# Binding an Exposed Strand and Its Neighbouring Helix on a SPASM Domain Protein

The target is a SPASM domain-containing protein from Pseudomonadota, and the site on it poses a mixed chemical problem. At its centre is a strand, Ala113 to Glu117, whose backbone can pair with a strand from a partner. Its side chains alternate between small and greasy before ending in an acid. Beside it lies a helix that offers Leu143, Gly144, Ala147 and Phe148, another largely nonpolar surface. Around these sit polar and charged loop residues, including Lys112, Asp126, His139 and His142. A binder therefore has to cover grease and satisfy polar backbone groups while keeping its own charges away from like charges.

The structures and binding effects described here all come from computation; none was measured in a laboratory.

Target sequence: MYRFLRNEINSTYIQFIPCVEPKNFHTVAPQHWQIDSMPMLGSTAAKPGHADSVVTDWSVDPDDWGYFLSRTFDEWYRKDVGRVLVNLFETAVVQTMGRPAQTCVTAEFCGKALAIEHDGEVYSCDHYVYPSYSLGNIHKTHLGEMAFSARQQSFGYAKRDSLPAYCAQCKHLKLCWGECPKNRFVRSPAGEPGLNYLCSGIRRFYDHAGPAIRQLAKQSAA

The binder is a small protein of 63 residues. Each round made one or more substitutions in the parent sequence, meaning the best design so far.

Starting binder sequence: MHRFIIVDVTTPDGDVLEFFIDMGPDDDDDDRAEAVALIARHFGVRVRERYRVDGRRHALTFR

Computed backbone of the complex, before any changes:
């Protein structure tokens, strides 16, 4: 995949977006799921292709995601640093330097990217088009009032503030921040709700790439 | 699969807001221009269009 995008498509900026689709994602947001409906990290229910799985068969396997990212990083690190921008790798270097994340996914807070539906209704995020996340309507209320509202700020702060202790104790916290809350429907090893479905793969990636990311961050800080 | 546009607003204070706008299945280029104009009127700022490479989506960014 990466070599094809580099060589055949000749792309100089690349963002990989994993397919994660809960079987019931259209009914309620993950943070409103019953805790006993959230599978344990590493269980068959937290992986695609099992009868008890909470995700669709075409969703990415968390461990496969970690493997893909690690192999892609090795190719990028060997040949393409400074020539090809891979969003996840660039933001990881920048965040290691102590600068803000370049994407809401790995940022400490979110809430700066809102959704407007065709009827003018404004929602907290394009992944959060649910009645309980409506901020108002563009034809009735100024967008700035909705975007800077206390309710929208609380939505953004909840990204960090809802993290389980497993994330707070993770050595990769400052690079990950638990990623997008839309994927936080798995339980930690201690049984805590709200762990990212992709956590095992994300952790594998940062364990693998960490030394090289730190090296790049030191070089860039000079 | 639905069409949407992305409009980025940079406020005078340097904040960047992003709006994902669902255009609906029947919306055209005039509807898109009207949506961008409506957002521009709300913030009183310049609008910069930003493209997203996903085959069916475009981004607009205020400058």
């Amino acid at each position: 995949m990466y070599r094809f995008l580099r060589n055949e498509i000749n792309s100089t900026y690349i963002q990989f977006i994993p397919c994660v689709e809960p079987k019931n994602f259209h009914t309620v947001a993950p943070q409103h799921w019953q805790i006993d409906s959230m599978p344990m990290l590493g269980s068959t229910a937290a992986k695609p292709g099992h009868a008890d799985s909470v995700v669709t068969d075409w969703s990415v396997d968390p461990d496969d995601w970690g493997y893909f990212l690690s192999r892609t990083f090795d190719e990028w690190y060997r040949k393409d640093v400074g020539r090809v921008l891979v969003n996840l790798f660039e933001t990881a270097v920048v965040q290691t330097m102590g600068r803000p994340a370049q994407t809401c996914v790995t940022a400490e807070f979110c809430g700066k990217a809102l959704a407007i539906e065709h009827d003018g209704e404004v929602y907290s995020c394009d992944h959060y088009v649910y009645p309980s996340y409506s901020l108002g309507n563009i034809h009735k209320t100024h967008l700035g009032e909705m975007a800077f509202s206390a309710r929208q700020q609380s939505f953004g702060y909840a990204k960090r503030d809802s993290l389980p202790a497993y994330c707070a104790q993770c050595k990769h916290l400052k690079l990950c921040w638990g990623e997008c809350p839309k994927n936080r429907f798995v339980r930690s090893p201690a049984g805590e709700p709200g762990l990212n479905y992709l956590c095992s793969g994300i952790r594998r990636f940062y364990d693998h790439a960490g030394p090289a990311i730190r090296q790049l961050a030191k070089q860039s800080a000079a | 699969m639905h069409r949407f546009i992305i409009v980025d607003v940079t406020t005078p204070d340097g904040d960047v807001l992003e709006f994902f706008i669902d255009m609906g299945p029947d919306d055209d280029d005039d509807d898109r221009a009207e949506a961008v104009a409506l957002i521009a009127r709300h913030f009183g700022v310049r609008v910069r269009e930003r493209y997203r490479v996903d085959g069916r989506r475009h981004a607009l960014t205020f400058r």

The starting binder could not be placed on the target with confidence. Until that changes, no contacts can be quoted for the old or new residues.

## The binder's second strand

The first round made a single substitution in strand 2, Phe20→Leu. It trades an aromatic ring for a smaller, still greasy side chain. What Phe20 touched was unknown, because the parent had no reliable placement. The variant is expected to bind about as well as the parent, so the parent was kept. Leu20 had no dependable contacts either, perhaps because both side chains are nonpolar and the swap is mild.

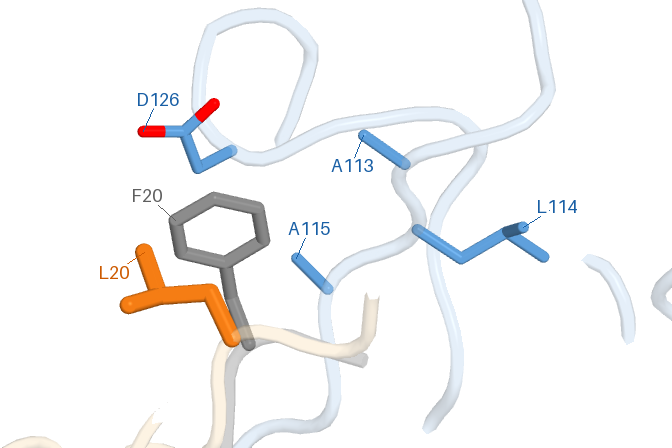
Close-up of Phe20→Leu, with the old side chain gray, the new one orange, and target residues Ala113, Leu114, Ala115 and Asp126 blue. Each close-up shows one of several predicted models, with close polar atoms joined by dashes; the description keeps to bonds found in a majority of the models.

Next came the neighbouring residue, with Phe19→Met. Phe19's contacts were equally unresolved. Methionine is greasy and flexible but has no ring. This variant is expected to be a weaker binder, and the parent sequence stayed in place. The placement remained uncertain, so the loss of aromatic surface is only a possible reason.

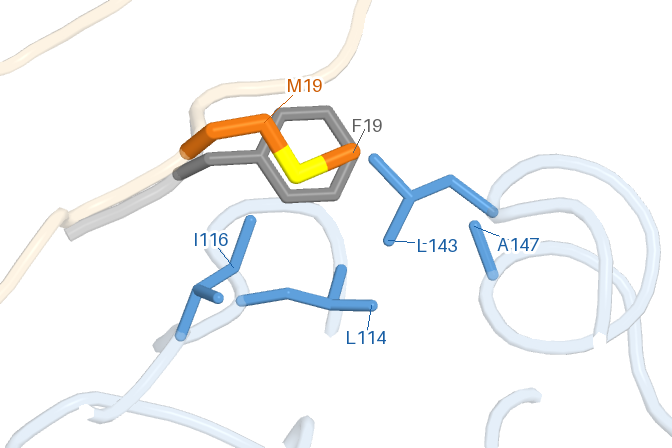
Close-up of Phe19→Met, with target residues Leu114, Ile116, Leu143 and Ala147.

Leu17→Trp then put a much larger aromatic group near the start of the same strand, where Leu17 also had no established partners. No real change in binding is predicted, and the substitution was not carried forward. Trp17 could not be placed confidently, so the model does not show whether its extra surface was used.

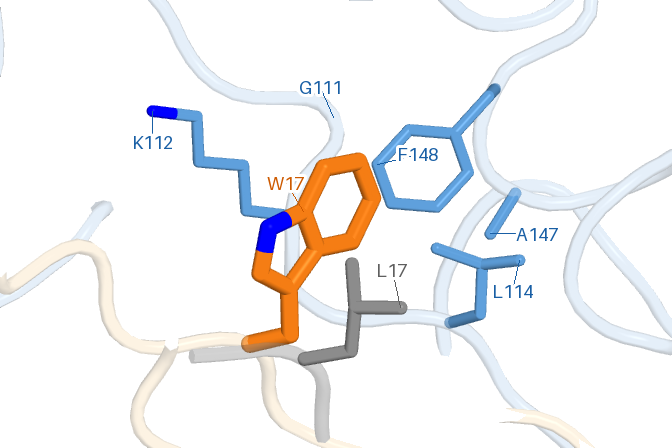
Close-up of Leu17→Trp, with target residues Gly111, Lys112, Leu114, Ala147 and Phe148.

Two substitutions followed together, Leu17→Glu/Phe20→Tyr. The first replaces grease with a negative charge, and the second adds a hydroxyl group to an aromatic ring. Neither original residue had a known contact. The pair is expected to be a weaker binder than the parent, which was retained. Putting a charge where a nonpolar side chain had been may have cost something, but the two changes were not separated and no contacts were resolved.

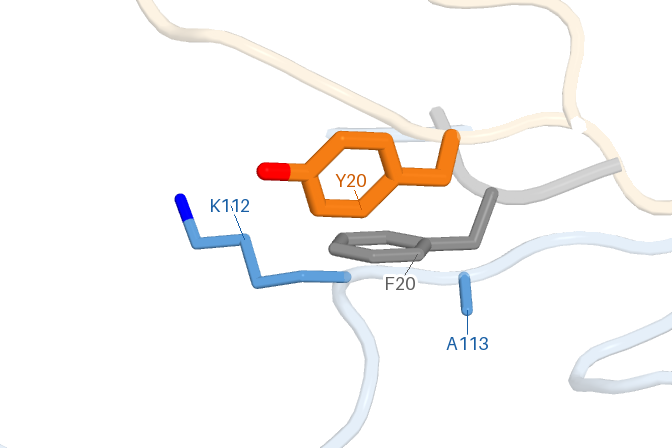
Close-up of Phe20→Tyr, with the old binder laid onto the new pose and target residues Lys112 and Ala113.

Glu18→Ile made the opposite kind of exchange, charge for grease, at another strand 2 position with no defined contacts. Its predicted binding is level with the parent's, and the parent carried on unchanged. With Ile18 also lacking a trustworthy placement, the contacts offer no explanation.

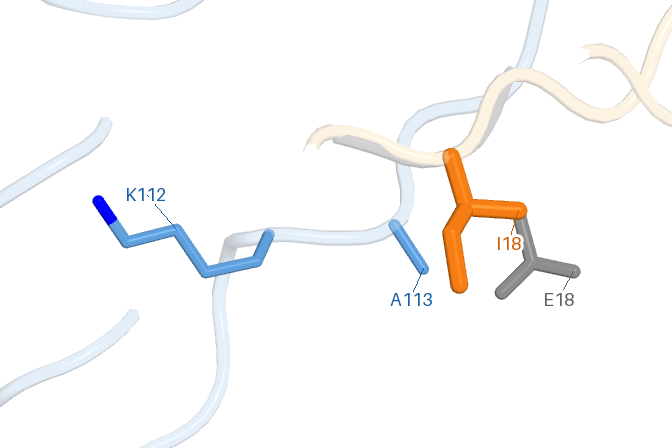
Close-up of Glu18→Ile, with target residues Lys112 and Ala113.

## The first helix and the middle of the strand

Attention moved to helix 1 with Leu38→Met, an exchange of one nonpolar side chain for another of similar size. Leu38 had no assigned target contact at this stage. The variant is expected to perform about the same, so leucine stayed. Met38 was not confidently placed, though the likeness of the two side chains would fit a small effect.

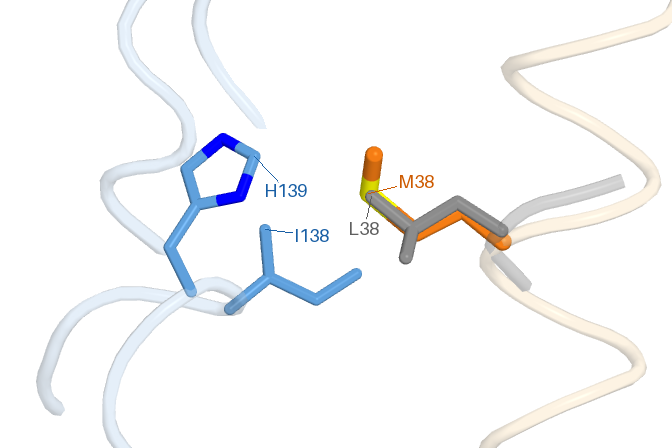
Close-up of Leu38→Met, with target residues Ile138 and His139.

Back in strand 2, Ile21→Val removed one carbon from a branched, greasy side chain. Ile21, too, had no contact that could be trusted. The variant is expected to be a stronger binder, and it became the new parent sequence. The model now gave a usable placement, with Val21 packed against the target's Ile116. A slightly smaller side chain may suit this nonpolar spot better.

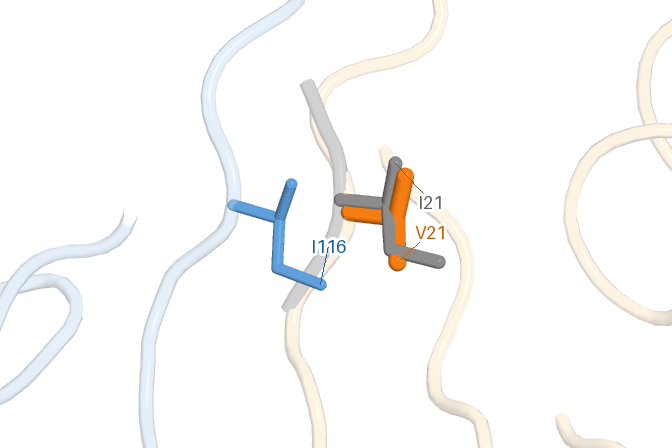
Close-up of Ile21→Val, with target residue Ile116.

With contacts now visible, the next round tested His42→Lys in helix 1. In the parent, the His42 side chain hydrogen-bonded to the backbone of the target's Ile138 and Leu143. It also packed against Ile138, His142 and Leu143, while His42's own backbone hydrogen-bonded to His142. The lysine variant is expected to be a weaker binder, so histidine was kept. Confidence in the placement was lost, and no contacts can be assigned to Lys42. A long, positively charged chain is probably a poor substitute for a ring that both packs and hydrogen-bonds.

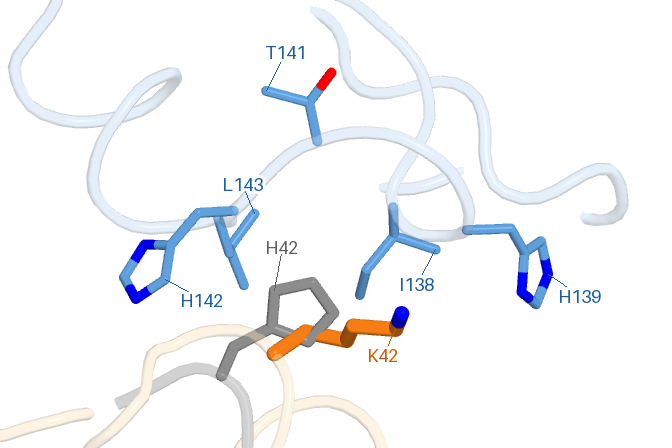
Close-up of His42→Lys, with target residues Ile138, His139, Thr141, His142 and Leu143.

## The strand pairing and the loop beyond it

Three adjacent strand 2 residues changed at once in Phe19→Trp/Phe20→Leu/Val21→Met. In the parent, Phe19 packed against Leu114, Ile116 and Leu143. Phe20 covered Ala113 and Asp126, and its backbone paired with that of Leu114 and Ile116. Val21 rested on Ile116. The triple variant is expected to be a far weaker binder, and the parent was kept. None of the three new residues had a confident placement. Changing the size and shape of three neighbouring contacts may have disturbed the packing, but the round cannot say which change mattered most.

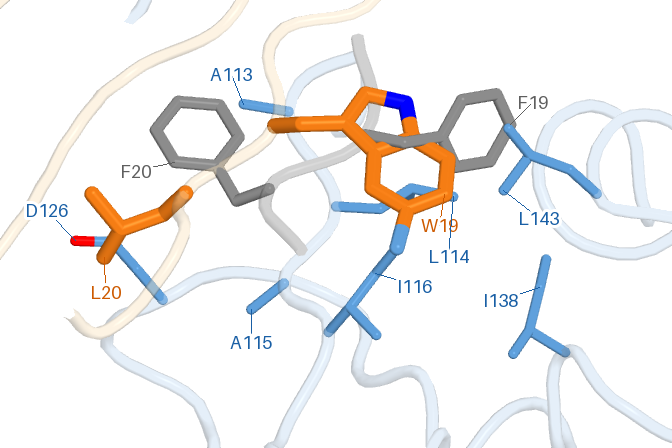
Close-up of Phe20→Leu and Phe19→Trp, with target residues Ala113, Leu114, Ala115, Ile116, Asp126, Ile138 and Leu143.

The following round joined Glu18→Gln in strand 2 with Asp27→Ala in the loop beyond it. Glu18 packed against Ala113, and its backbone paired with that of Lys112 and Leu114. Asp27 had no steady contact with the target. The double variant is expected to be a much stronger binder, and both substitutions were carried forward. Gln18 kept all of Glu18's contacts, and Ala27 still touched nothing. The binder did shift, however, bringing Asp15 onto the target's Phe148, Leu60 onto Phe16 and Phe62 onto Val60. Both substitutions remove negative charge, but the direct contacts do not show why the gain was so large or how to divide it.

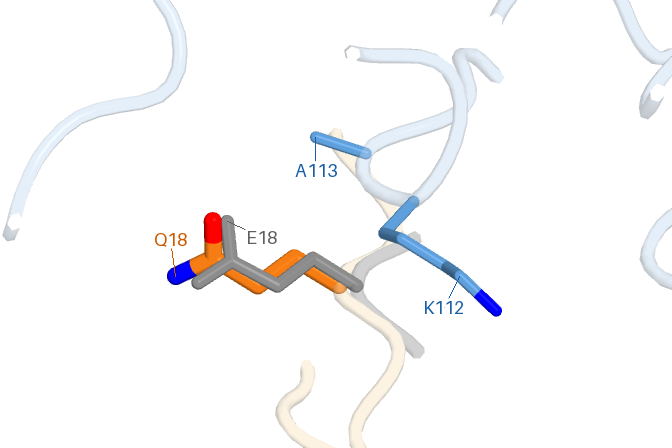
Close-up of Glu18→Gln, with target residues Lys112 and Ala113.

Next were Leu17→Met/Asp22→Asn/Arg63→Lys. Leu17 packed against Lys112, Ala147 and Phe148. Asp22 paired through its backbone with Ile116 and His118, while its acidic side chain lay close to the target's Glu117, a like charge. Arg63, near the end of the chain, packed on Trp58 and its side chain hydrogen-bonded to that residue's backbone. Together the changes are expected to make a weaker binder, so none was kept. Met17 held the same neighbours, and Asn22 gained a hydrogen bond to Glu117, but Lys63 lost steady contact. Phe19 gained Ala147, while the contacts recently made by Asp15, Leu60 and Phe62 disappeared. Those losses may outweigh the neutral side chain's new bond to Glu117, although the three effects were not separated.

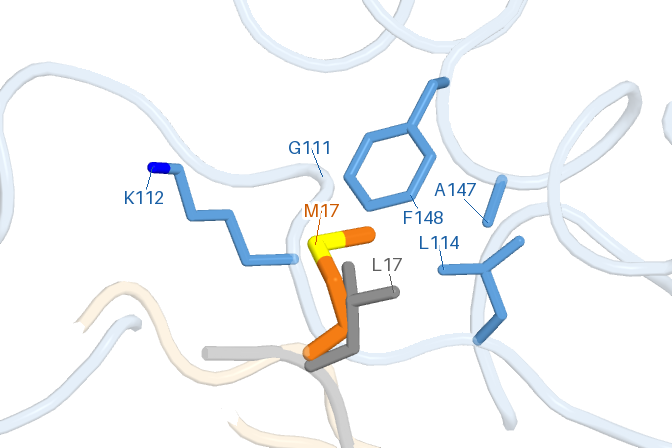
Close-up of Leu17→Met, with target residues Gly111, Lys112, Leu114, Ala147 and Phe148.

Thr11→Val/Phe20→Leu then paired a strand 1 change with one already seen in strand 2. Thr11 packed against Phe148. Phe20 packed on Asp126 and kept its backbone pairing with Leu114 and Ile116. The result is expected to be a far weaker binder, and the parent sequence stood. Curiously, Val11 and Leu20 kept those listed contacts. What vanished were Asp15's contact with Phe148 and Phe62's with Val60. These losses hardly account for so large a drop, and the round does not reveal which substitution caused it.

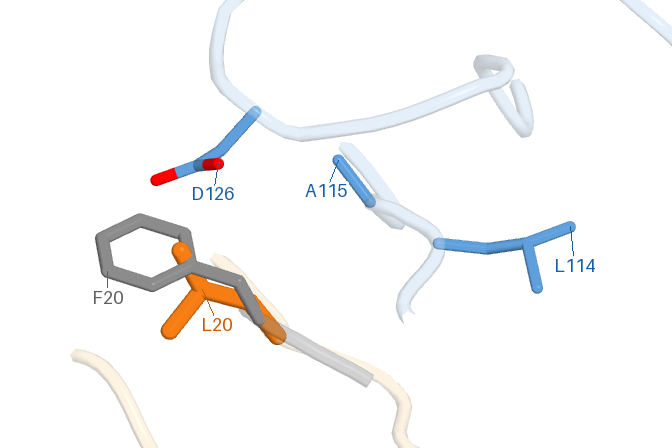
Close-up of Phe20→Leu, with target residues Leu114, Ala115 and Asp126.

## Positions away from the centre

Glu49→Ala changed strand 3, at a position with no steady target contact. It removes a negative charge and most of the side chain. The variant is expected to be a stronger binder and became the parent. Ala49 touched nothing either, but Phe43 now reached His142, while Arg63 lost its packing on Trp58. Any benefit is presumably indirect, and the contacts do not establish its route.

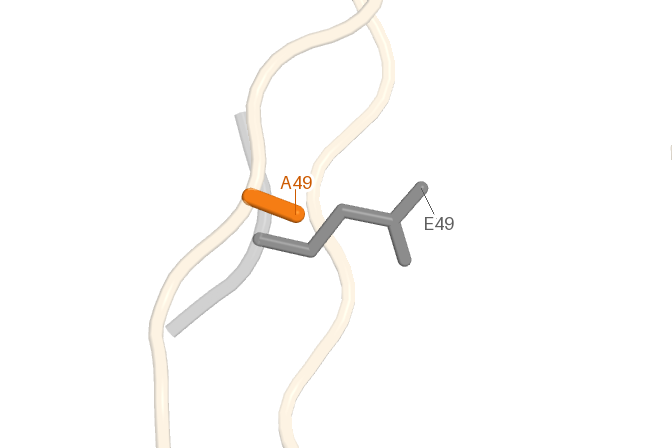
Close-up of Glu49→Ala, with no target residue near enough to be drawn.

Three scattered substitutions came next: Phe4→Ile in strand 1, Arg46→Pro in a loop and Phe62→His in helix 2. None of the old residues had a steady contact in this parent. The combination is expected to be a stronger binder, and all three were carried forward. The binder shifted again, and His62 now grazed Thr27 and Val129, while Ile4 and Pro46 remained out of contact. A more polar ring may suit this mixed loop edge, but so light a touch does not explain the gain, which belongs to the set.

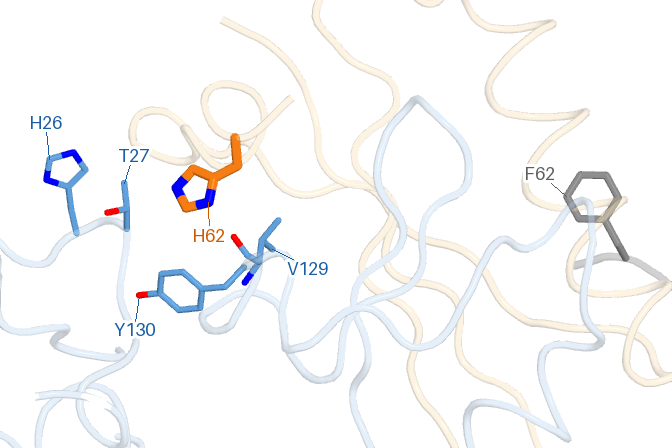
Close-up of Phe62→His, with the old binder laid onto the new pose and target residues His26, Thr27, Val129 and Tyr130.

## The helix face, the strand's start and a charged loop

Leu38→Ala/Ile39→Ala/His62→Phe trimmed two helix 1 side chains and reversed the recent change at position 62. Leu38 packed on Ile138, Ile39 sat against Ile116 and Leu143, and His62 lightly met Thr27 and Val129. This variant is expected to be a far weaker binder, so the parent was kept. No confident placement survived. Losing greasy bulk from two contacting helix positions is a likely contributor, though the change at 62 came with it.

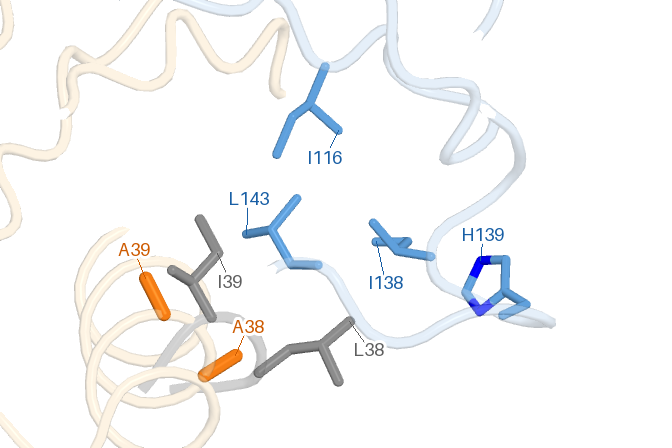
Close-up of Ile39→Ala and Leu38→Ala, with target residues Ile116, Ile138, His139 and Leu143.

Val16→Asp introduced an acid at the start of strand 2, where Val16 made only slight contact with Lys112. Predicted binding is essentially unchanged, and valine stayed. Although the binder shifted, Asp16 met Lys112 just as lightly. Opposite charges could attract here, but a contact this slight may be too weak to matter.

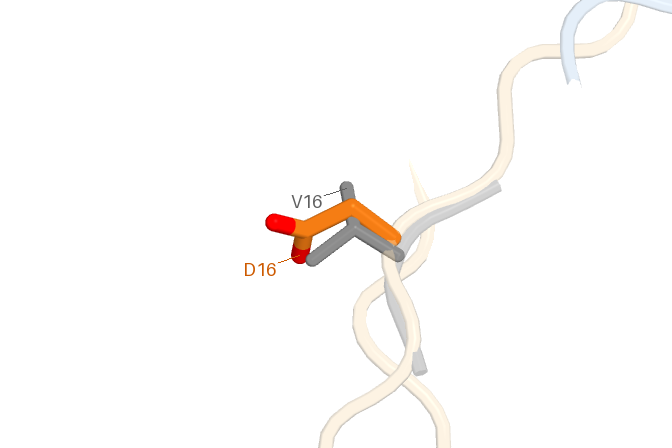
Close-up of Val16→Asp, with no target residue near enough to be drawn.

Phe43→Leu/Arg57→Ile changed one residue in helix 1 and one in a loop. Phe43 packed against His142, Leu143 and Gly144, and Arg57 formed a salt bridge with Glu117. The pair is expected to be a weaker binder, and the parent was retained. Leu43 kept only Leu143, and Ile57 had no steady partner. Phe19 gained Ala147 and Asp22 packed on Glu117, while Leu17 lost Ala147. The loss of both aromatic surface and a charge pair offers a plausible joint reason.

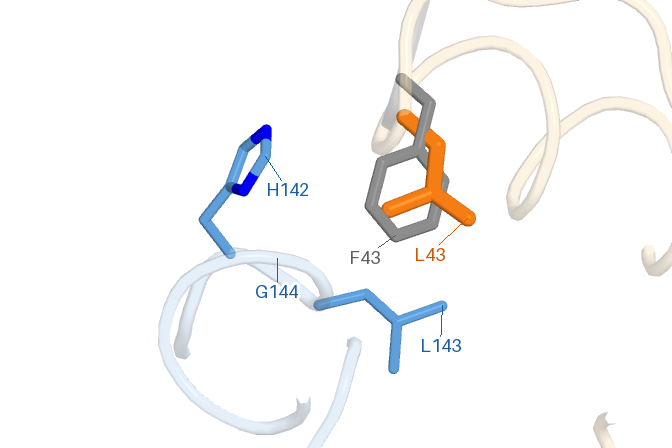
Close-up of Phe43→Leu, with target residues His142, Leu143 and Gly144.

## The assembled interface

The best design overall is the parent that combines Ile21→Val, Glu18→Gln/Asp27→Ala, Glu49→Ala and Phe4→Ile/Arg46→Pro/Phe62→His. It is expected to be a much stronger binder than the starting design, and its modelled placement is confident.

Best binder sequence: MHRIIIVDVTTPDGDVLQFFVDMGPDADDDDRAEAVALIARHFGVPVRARYRVDGRRHALTHR

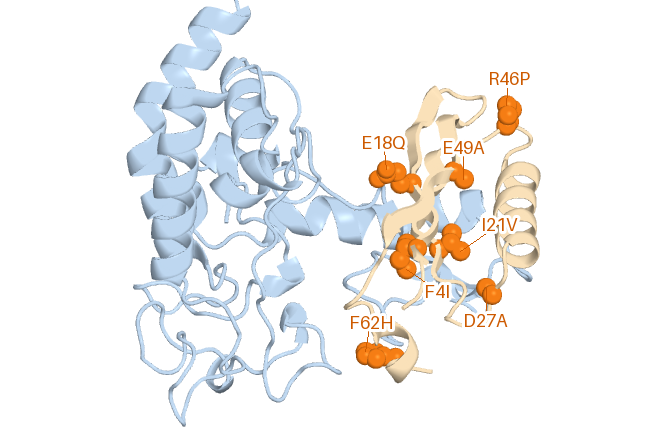
The whole complex, with the target pale blue, the binder pale orange, and the side chains that differ from the starting design shown as orange spheres.

## What this target wants from a binder

The predictions favor a binder strand that pairs with the target's strand through the backbones of positions 18, 20 and 22, with nonpolar side chains filling the spaces around it. Phenylalanine is the better-supported choice at 19, since methionine alone was predicted to be worse. Valine at 21 is favored over isoleucine. Phenylalanine at 20 is a cautious choice: leucine alone made no difference early on, but both later combinations containing it fared much worse. Leucine at 17 covers Lys112, Ala147 and Phe148, yet tryptophan was predicted to do equally well before the placement was clear.

On helix 1, histidine at 42 is favored for its combined packing and hydrogen bonding, and lysine there is best avoided. Greasy side chains with some bulk suit 38 and 39, and an aromatic one appears to suit 43, though the losses at these positions came in combinations. In the loop, a positive charge at 57 can pair with Glu117, and Arg56 forms a similar salt bridge with Glu21, though position 56 was never varied.

Negative charge deserves thought rather than a blanket rule. Alanine in place of glutamate at 49 was favored by itself, and the loss of acids at 18 and 27 accompanied a large predicted gain. Yet an acid at 16 made no difference, and replacing Asp22, which sits near Glu117, was tried only within a weaker combination. The safest course is to preserve the paired strand and the greasy helix face, and to test the outlying changes one at a time.